The target is the protein component of bacterial ribonuclease P, the enzyme that trims the 5′ ends of precursor tRNAs. The site in question takes in a helix near its C-terminus, a neighbouring strand and several loops.

The target's sequence is: MNPPSGVPSLFSFPKQQRLLRRPEFTRTMDNGTKIVTPYLVMIGRRSSGPTSRIGFIVSKKVGGAVTRNRVKRRLRELFRTLPDRPLGMDLVVIARGQAVGADYEALGQSFAMALGKVNQRLEREALRKAASTDS

The starting design, a helical minibinder of 67 residues, is: QESPLERFKKLMEEIYEDAIKKKLKKREAVEILFKAFREFPKKVKAPSRLTAEARYVVDQYIEALLQ

Predicted starting complex, target first:
Amino acid sequence: MNPPSGVPSLFSFPKQQRLLRRPEFTRTMDNGTKIVTPYLVMIGRRSSGPTSRIGFIVSKKVGGAVTRNRVKRRLRELFRTLPDRPLGMDLVVIARGQAVGADYEALGQSFAMALGKVNQRLEREALRKAASTDS
Amino acid sequence: QESPLERFKKLMEEIYEDAIKKKLKKREAVEILFKAFREFPKKVKAPSRLTAEARYVVDQYIEALLQ
């Protein structure tokens, strides 16, 4: 389901900024750093711009359309209200079944922890690449 | 006078330029950049938003080093 027109959220991104474009989405899914929590899977990689681009996936395995839309709305709100929004990253967030009916604070902590781990792994990857380039 | 972020950007530029001048190994230069970033929130008691902006700055300098 597409977000409503005119909403200034990452769900209504301009084409040149959206992860929903095939190459950007595919690169993140194929090459991104994956972090799994009880509530979600977060996949992230560095992007070429300072604006975070994010996509949310809620599979039909999670529940019916009403349930999936509710979960997606809660995840969008968590991202929208992040006090230290990630900059310069492309993110895909996949809801797991336990996200249905999850306590909002617990879901938010899971989201924030996954984001911190993505950042940490990107740092380690940069160091590994630098060492390889020195060779 | 200068904002903490502006001072941080200047520090990143100095580290980058010094690394190039001294022909530091890229891993060493990246480590110095990350170390400075980890100290930034402590030194200026930065809120999370400012820390995220500083992280983006660091990532841009790392990208430049690895080109």
């Amino acid at each position: 389901m597409n977000p409503p027109s005119g909403v200034p959220s990452l769900f209504s991104f301009p084409k040149q900024q959206r992860l929903l474009r095939r190459p950007e989405f595919t690169r993140t899914m194929d090459n991104g750093t994956k972090i799994v929590t009880p509530y979600l899977v977060m996949i992230g990689r560095r992007s070429s711009g300072p604006t975070s681009r994010i996509g949310f996936i809620v599979s039909k395995k999670v529940g019916g359309a009403v349930t999936r839309n509710r979960v997606k709305r809660r995840l969008r709100e968590l991202f929208r209200t992040l006090p230290d929004r990630p900059l310069g990253m492309d993110l895909v967030v996949i809801a797991r079944g336990q996200a249905v009916g999850a306590d909002y604070e617990a879901l938010g902590q899971s989201f924030a922890m996954a984001l911190g781990k993505v950042n940490q792994r990107l740092e380690r990857e940069a160091l590994r690449k630098a060492a390889s380039t020195d060779s | 006078q200068e904002s903490p972020l502006e001072r941080f950007k200047k520090l990143m530029e100095e580290i980058y330029e010094d690394a190039i001048k001294k022909k530091l190994k890229k891993r060493e230069a990246v480590e110095i950049l990350f170390k400075a970033f980890r100290e930034f929130p402590k030194k200026v008691k930065a809120p999370s938003r400012l820390t995220a902006e500083a992280r983006y700055v660091v990532d841009q300098y790392i990208e430049a080093l690895l080109q």

Every structure and outcome here is computed, with the effects assessed at the predicted interface, and none is measured. Each variant is compared with the parent, the best design so far. At the outset, the parent has no reliably predicted placement on the target.

## Position 55

Suppose R55F were present. Would the design be predicted to bind more poorly? Yes, and the change is dropped. It replaces a charged side chain in the binder's third helix with an aromatic ring. Neither version docks convincingly, so contacts cannot explain the loss.

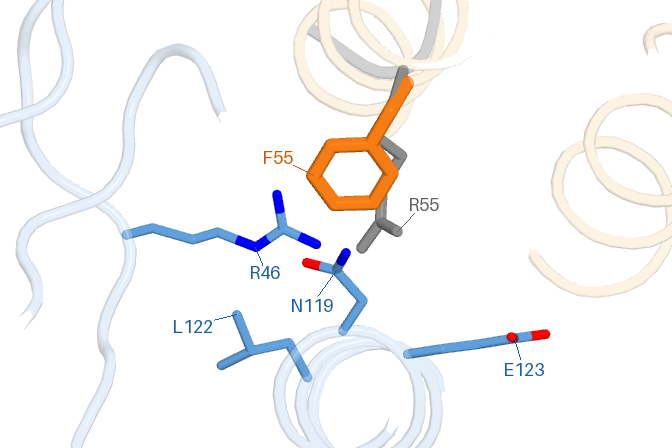
R55F near the target's Arg46, Asn119, Leu122 and Glu123, with the old side chain gray, the new one orange and target residues blue. These views use one predicted model apiece and draw its polar contacts as dashes; the discussion ignores those that don't recur across predictions.

## Position 38

Is the interaction likely to be reinforced by R38F? No, it is likely left as is. The same substitution, now in the binder's second helix, leaves the placement uncertain, and the parent keeps Arg38.

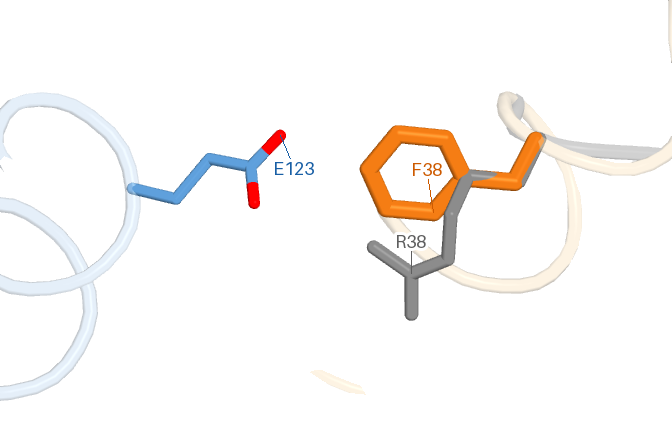
R38F near the target's Glu123, with the old binder laid onto the new pose.

## Position 26

Judge the K26E variant: does predicted binding drop? Yes, it drops. This reverses a charge in the binder's second helix, but with no trustworthy pose we cannot tie the loss to a contact. Lys26 stays.

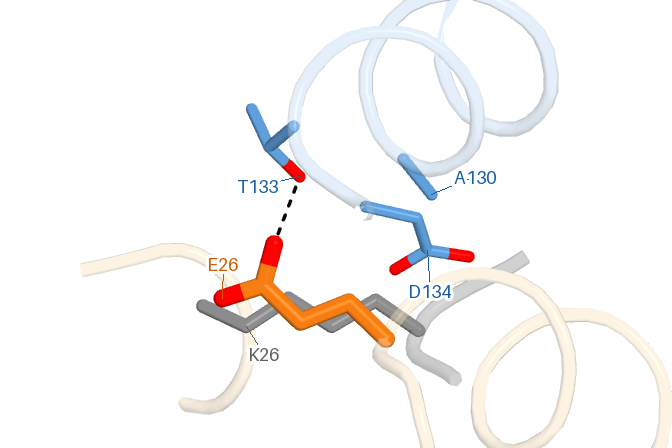
K26E near the target's Ala130, Thr133 and Asp134.

## Position 56

In which direction does Y56W push predicted binding? Upward. The design now takes up a definite position, with Trp56 of its third helix lying against the target's Ser48, Gly49 and Pro50. These small residues leave room for a flat ring, and the broader indole may help an unsettled binder find its seat. This variant becomes the parent.

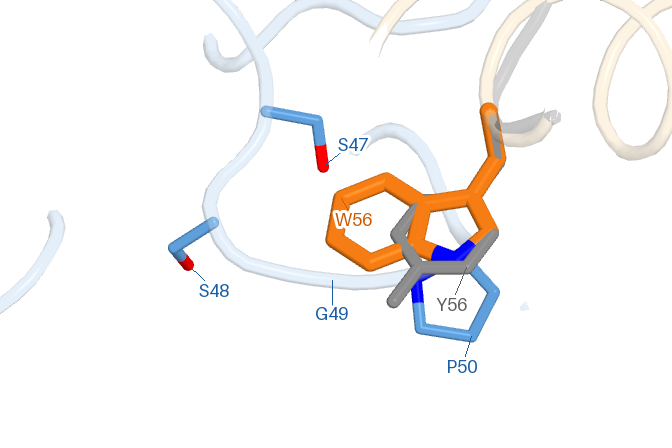
Y56W beside the target's Ser47, Ser48, Gly49 and Pro50, with the old binder laid onto the new pose.

## Position 64

Suppose we add A64K. Would the modelled binding be poorer? No, better, and the change is kept. Neither alanine nor lysine at this third-helix position touches the target consistently, so the contacts leave the gain unexplained.

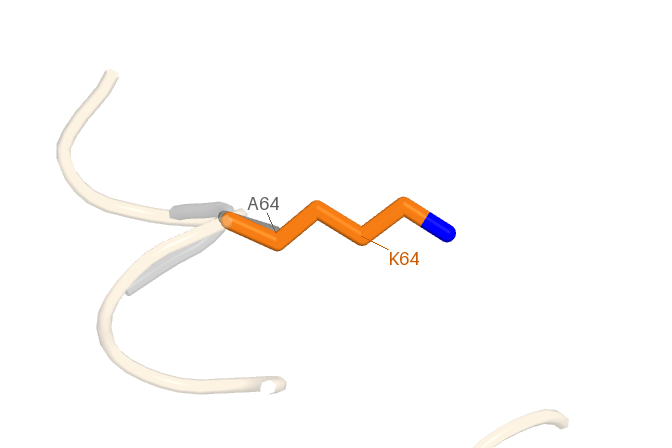
A64K, with no target residue close enough to be drawn.

## Positions 27 and 59

Are R27L and D59N together likely to reinforce the interaction? Yes, they likely do, and both are carried forward. In the binder's second helix, Leu27 keeps the arginine's contacts with the target's Ala130 and Ala131 and its backbone hydrogen bond to Asp134. It also reaches Leu127, a natural nonpolar partner. In the third helix, Asp59 only rested against the target's Arg46, whereas Asn59 hydrogen-bonds to it as well.

The pose shifts too. The binder's Phe34 takes over from Glu31 against the target's Leu127, and its Glu53 takes over from Thr51 against Leu87. Binder Ser48 meets target Asp84, while binder Arg55 leaves target Gly88. We cannot credit either change alone.

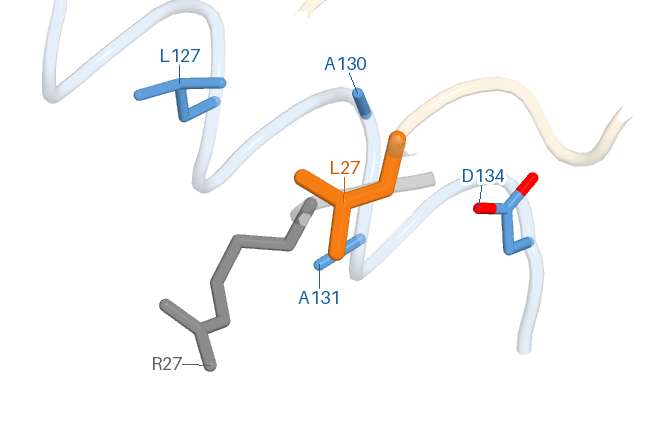
R27L beside the target's Leu127, Ala130, Ala131 and Asp134.

## Position 9

Judge K9Q: does the computed binding drop? No, it climbs, and Gln9 joins the parent. Lys9, in the binder's first helix, had no lasting partner, but glutamine settles against the target's Leu10. An uncharged side chain may sit more easily beside that nonpolar residue.

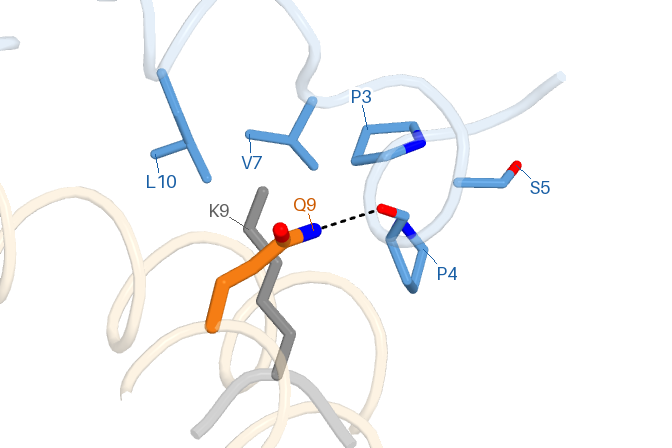
K9Q near the target's Pro3, Pro4, Ser5, Val7 and Leu10.

## Tyrosine at 59

Which way does N59Y push predicted binding? Upward, making this the new parent. The binder gives up the asparagine's hydrogen bond to the target's Arg46, but Tyr59 still leans on that arginine and hydrogen-bonds to the backbone of the target's Glu123. Its long, hydroxyl-tipped ring seems well suited to spanning the strand and the helix.

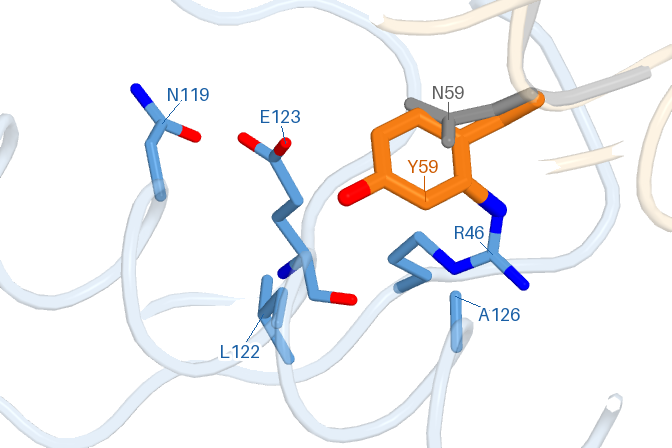
N59Y among the target's Arg46, Asn119, Leu122, Glu123 and Ala126.

## Positions 53 and 56

Suppose E53M and W56Y were both present. Would we expect a poorer binder? No, one about as good as before, so the parent stands. Met53, in the third helix, touches the target's Phe13 and Leu87 just as glutamate does. Tyr56 keeps the tryptophan's current partners, the target's Pro8, Phe13, Pro50 and Leu87, and adds Gly49 and Gly88. Elsewhere, binder Arg49 gains a hydrogen bond to the backbone of target Pro14, and binder Glu6 loses target Phe11. Much the same patch is covered either way.

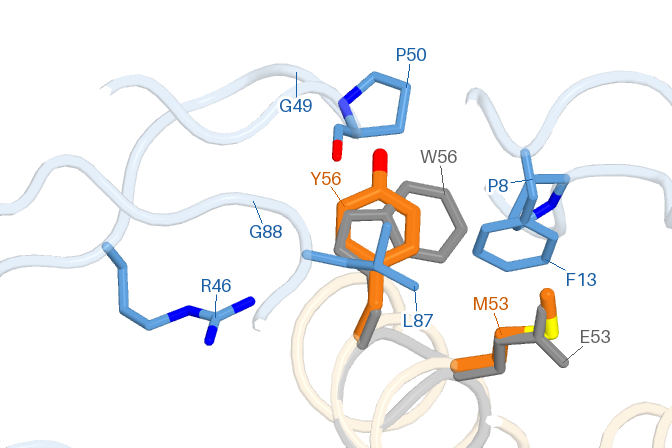
W56Y and E53M near the target's Pro8, Phe13, Arg46, Gly49, Pro50, Leu87 and Gly88.

## Positions 30 and 53

Is the interaction likely to be reinforced by V30N with E53Y? No, it is likely undermined badly, and the pair is rejected. In the parent, Val30 of the second helix sits against the target's Leu127 and Ala130, and Glu53 against its Phe13 and Leu87. The variant no longer has a dependable pose. A polar amide may be unwelcome on the first patch, or a bulky ring may crowd the second, but we cannot separate the two.

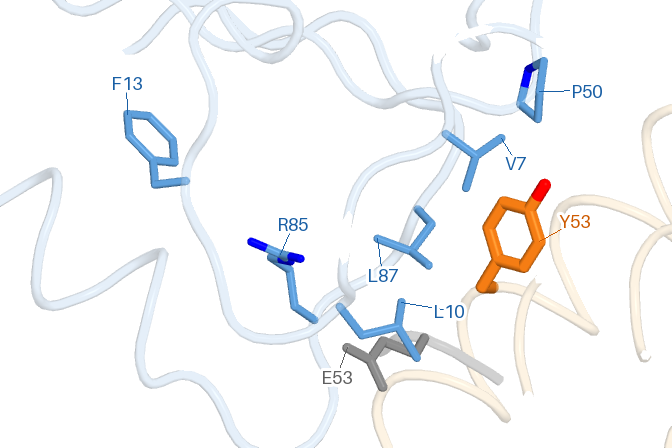
E53Y near the target's Val7, Leu10, Phe13, Pro50, Arg85 and Leu87.

## Isoleucine at 59

Judge Y59I: does predicted binding drop? Yes, steeply, so tyrosine stays. The binder's Ile59 still contacts the target's Arg46, but the hydrogen bond to the Glu123 backbone is gone. A shorter side chain with no polar tip apparently cannot bridge the two.

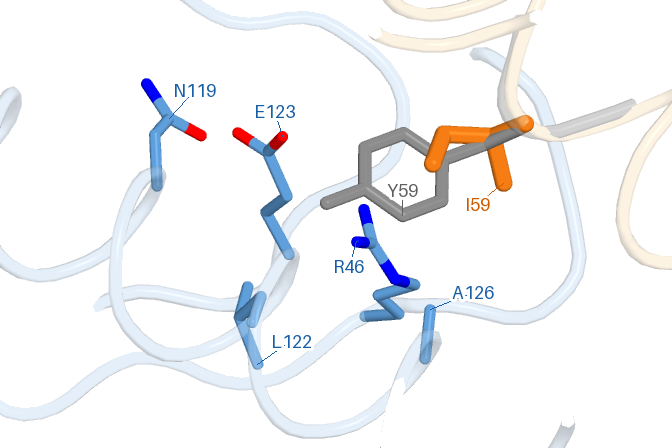
Y59I among the target's Arg46, Asn119, Leu122, Glu123 and Ala126.

## Tyrosine at 56

In which direction does W56Y alone push modelled binding? Nowhere; it stays put, and Trp56 remains. The binder's tyrosine loses the target's Pro8, keeps Phe13, Pro50 and Leu87, and picks up Gly49 and Gly88. Tryptophan's earlier advantage thus seems to depend on context: with the rest of this interface in place, either ring serves.

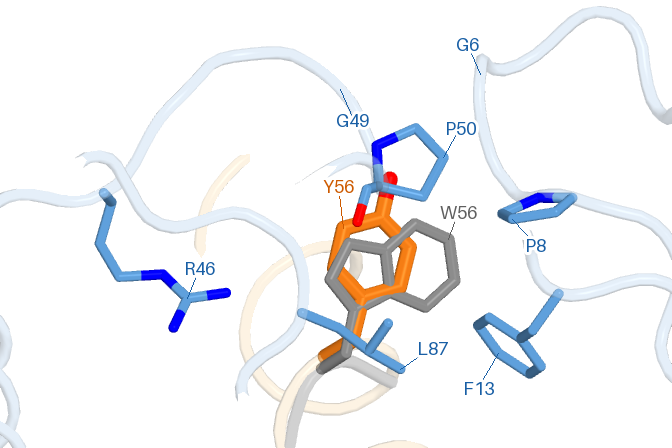
W56Y near the target's Gly6, Pro8, Phe13, Arg46, Gly49, Pro50 and Leu87.

## Position 48

Suppose the binder carried S48P. Would its predicted binding be poorer? No, about as good as before, and the change is not adopted. Both serine and proline rest against the target's Pro83 and Asp84. Proline is often tolerated at the start of a helix, which is where this third-helix residue lies.

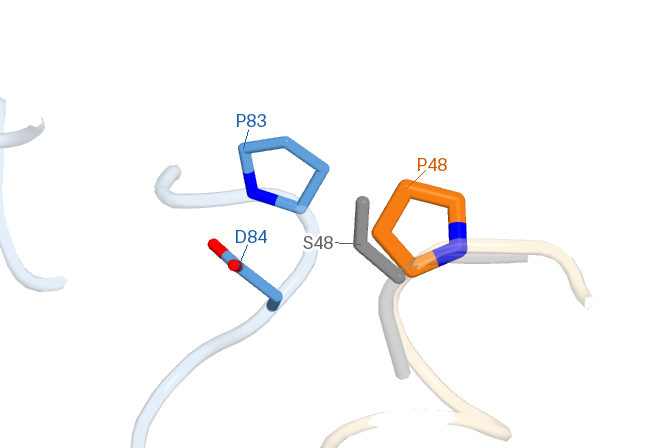
S48P beside the target's Pro83 and Asp84.

## Leucine at 59

Is Y59L likely to reinforce the interaction? No, it likely weakens it greatly, and it is discarded. The binder's Leu59 only grazes the target's Arg46 and cannot hydrogen-bond to Glu123. A new hydrogen bond from binder Lys64 to the backbone of target Ser5 does not make up the difference. As with isoleucine, nonpolar bulk seems no substitute for tyrosine's reach and hydroxyl.

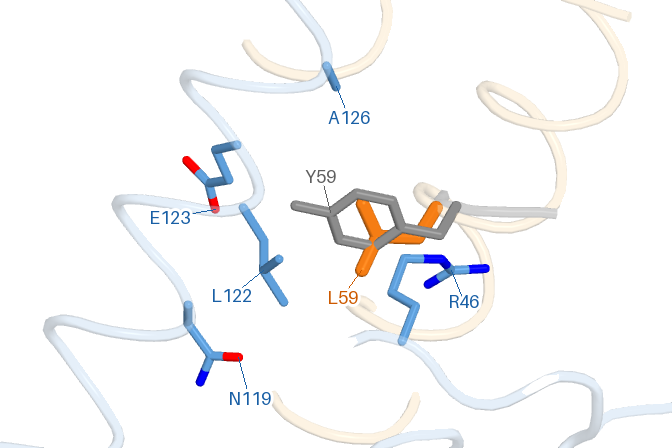
Y59L among the target's Arg46, Asn119, Leu122, Glu123 and Ala126.

## Methionine at 53

Judge E53M on its own: does computed binding drop? No, it holds steady, and the parent keeps Glu53. Methionine adds the target's Leu10 to the existing contacts with Phe13 and Leu87, while binder Glu6 loses target Phe11. The greasier side chain looks a better match but brings no net gain, perhaps because glutamate's flexible carbon chain already packs adequately.

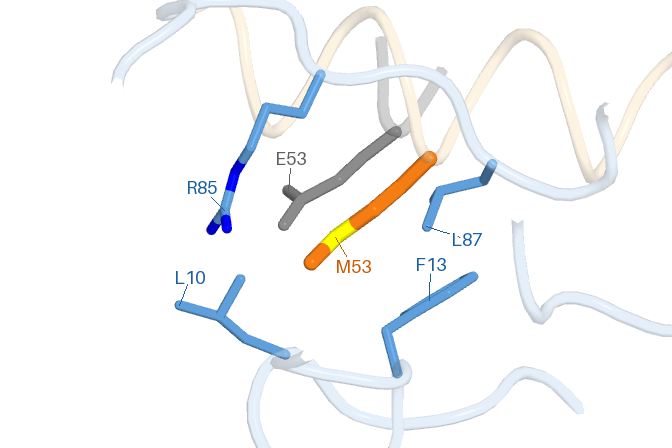
E53M near the target's Leu10, Phe13, Arg85 and Leu87.

## Position 49

Where does R49Q push predicted binding? Nowhere in particular, so Arg49 stays. This third-helix arginine lies close to the like-charged Arg85 of the target. Glutamine removes that pairing, lies against Arg85 and hydrogen-bonds to its backbone, yet brings no benefit. Both versions keep a backbone-to-backbone hydrogen bond with the target's Pro83, which may matter more than the side chain.

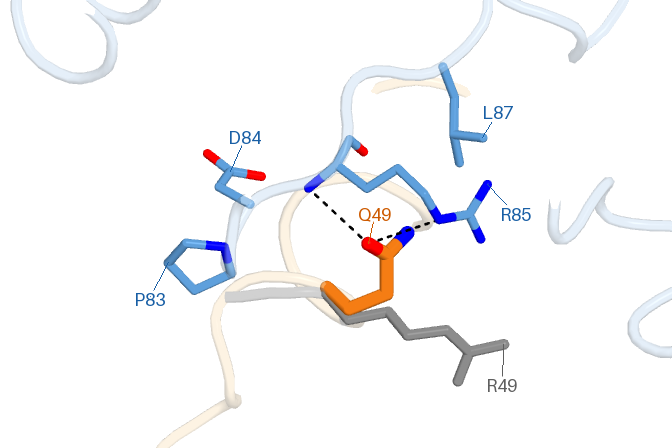
R49Q near the target's Pro83, Asp84, Arg85 and Leu87.

## What the target asks of a binder

The best design carries K9Q, R27L, Y56W, D59Y (by way of asparagine) and A64K. It is predicted to bind far better than the starting design, with a confidently modelled interface.

Its sequence is: QESPLERFQKLMEEIYEDAIKKKLKKLEAVEILFKAFREFPKKVKAPSRLTAEARWVVYQYIEKLLQ

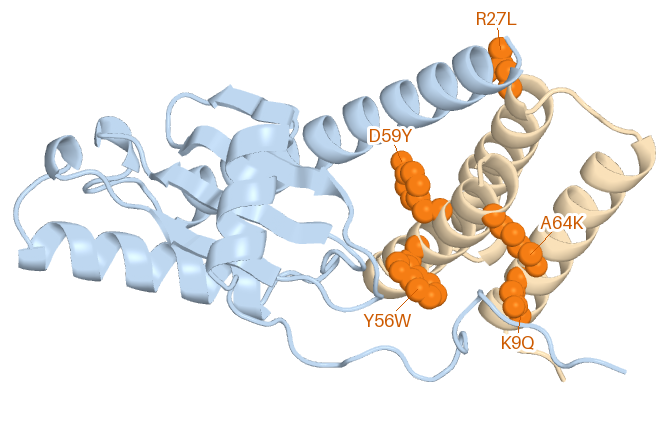
The whole final complex, with the target pale blue, the binder pale orange and the side chains that differ from the start as orange spheres.

Along the target's helix, the predictions favor a nonpolar binder face, with Leu27, Val30 and Phe34 gathered around the target's Leu127. Polar residues flank it. The binder's Arg38 forms a salt bridge with target Glu123, and its Lys25 and Lys26 lie against target Asp134. These roles are largely read from the model, without being tested singly in this pose.

The clearest preference is for tyrosine at binder position 59, linking the target's Arg46 to the Glu123 backbone. At 56, the predictions favor a large aromatic ring, tryptophan or tyrosine, against the target's Phe13, Pro50 and Leu87. They also prefer glutamine to lysine at 9, beside the target's Leu10, and lysine to alanine at 64, for reasons that remain unclear. Binder positions 48, 49 and 53 tolerate proline, glutamine and methionine respectively, without gain.

Above all, the predictions argue against isoleucine or leucine at 59 and against combining Asn30 with Tyr53. They also disfavor Glu26 and Phe55, though that evidence comes from designs whose placement was uncertain.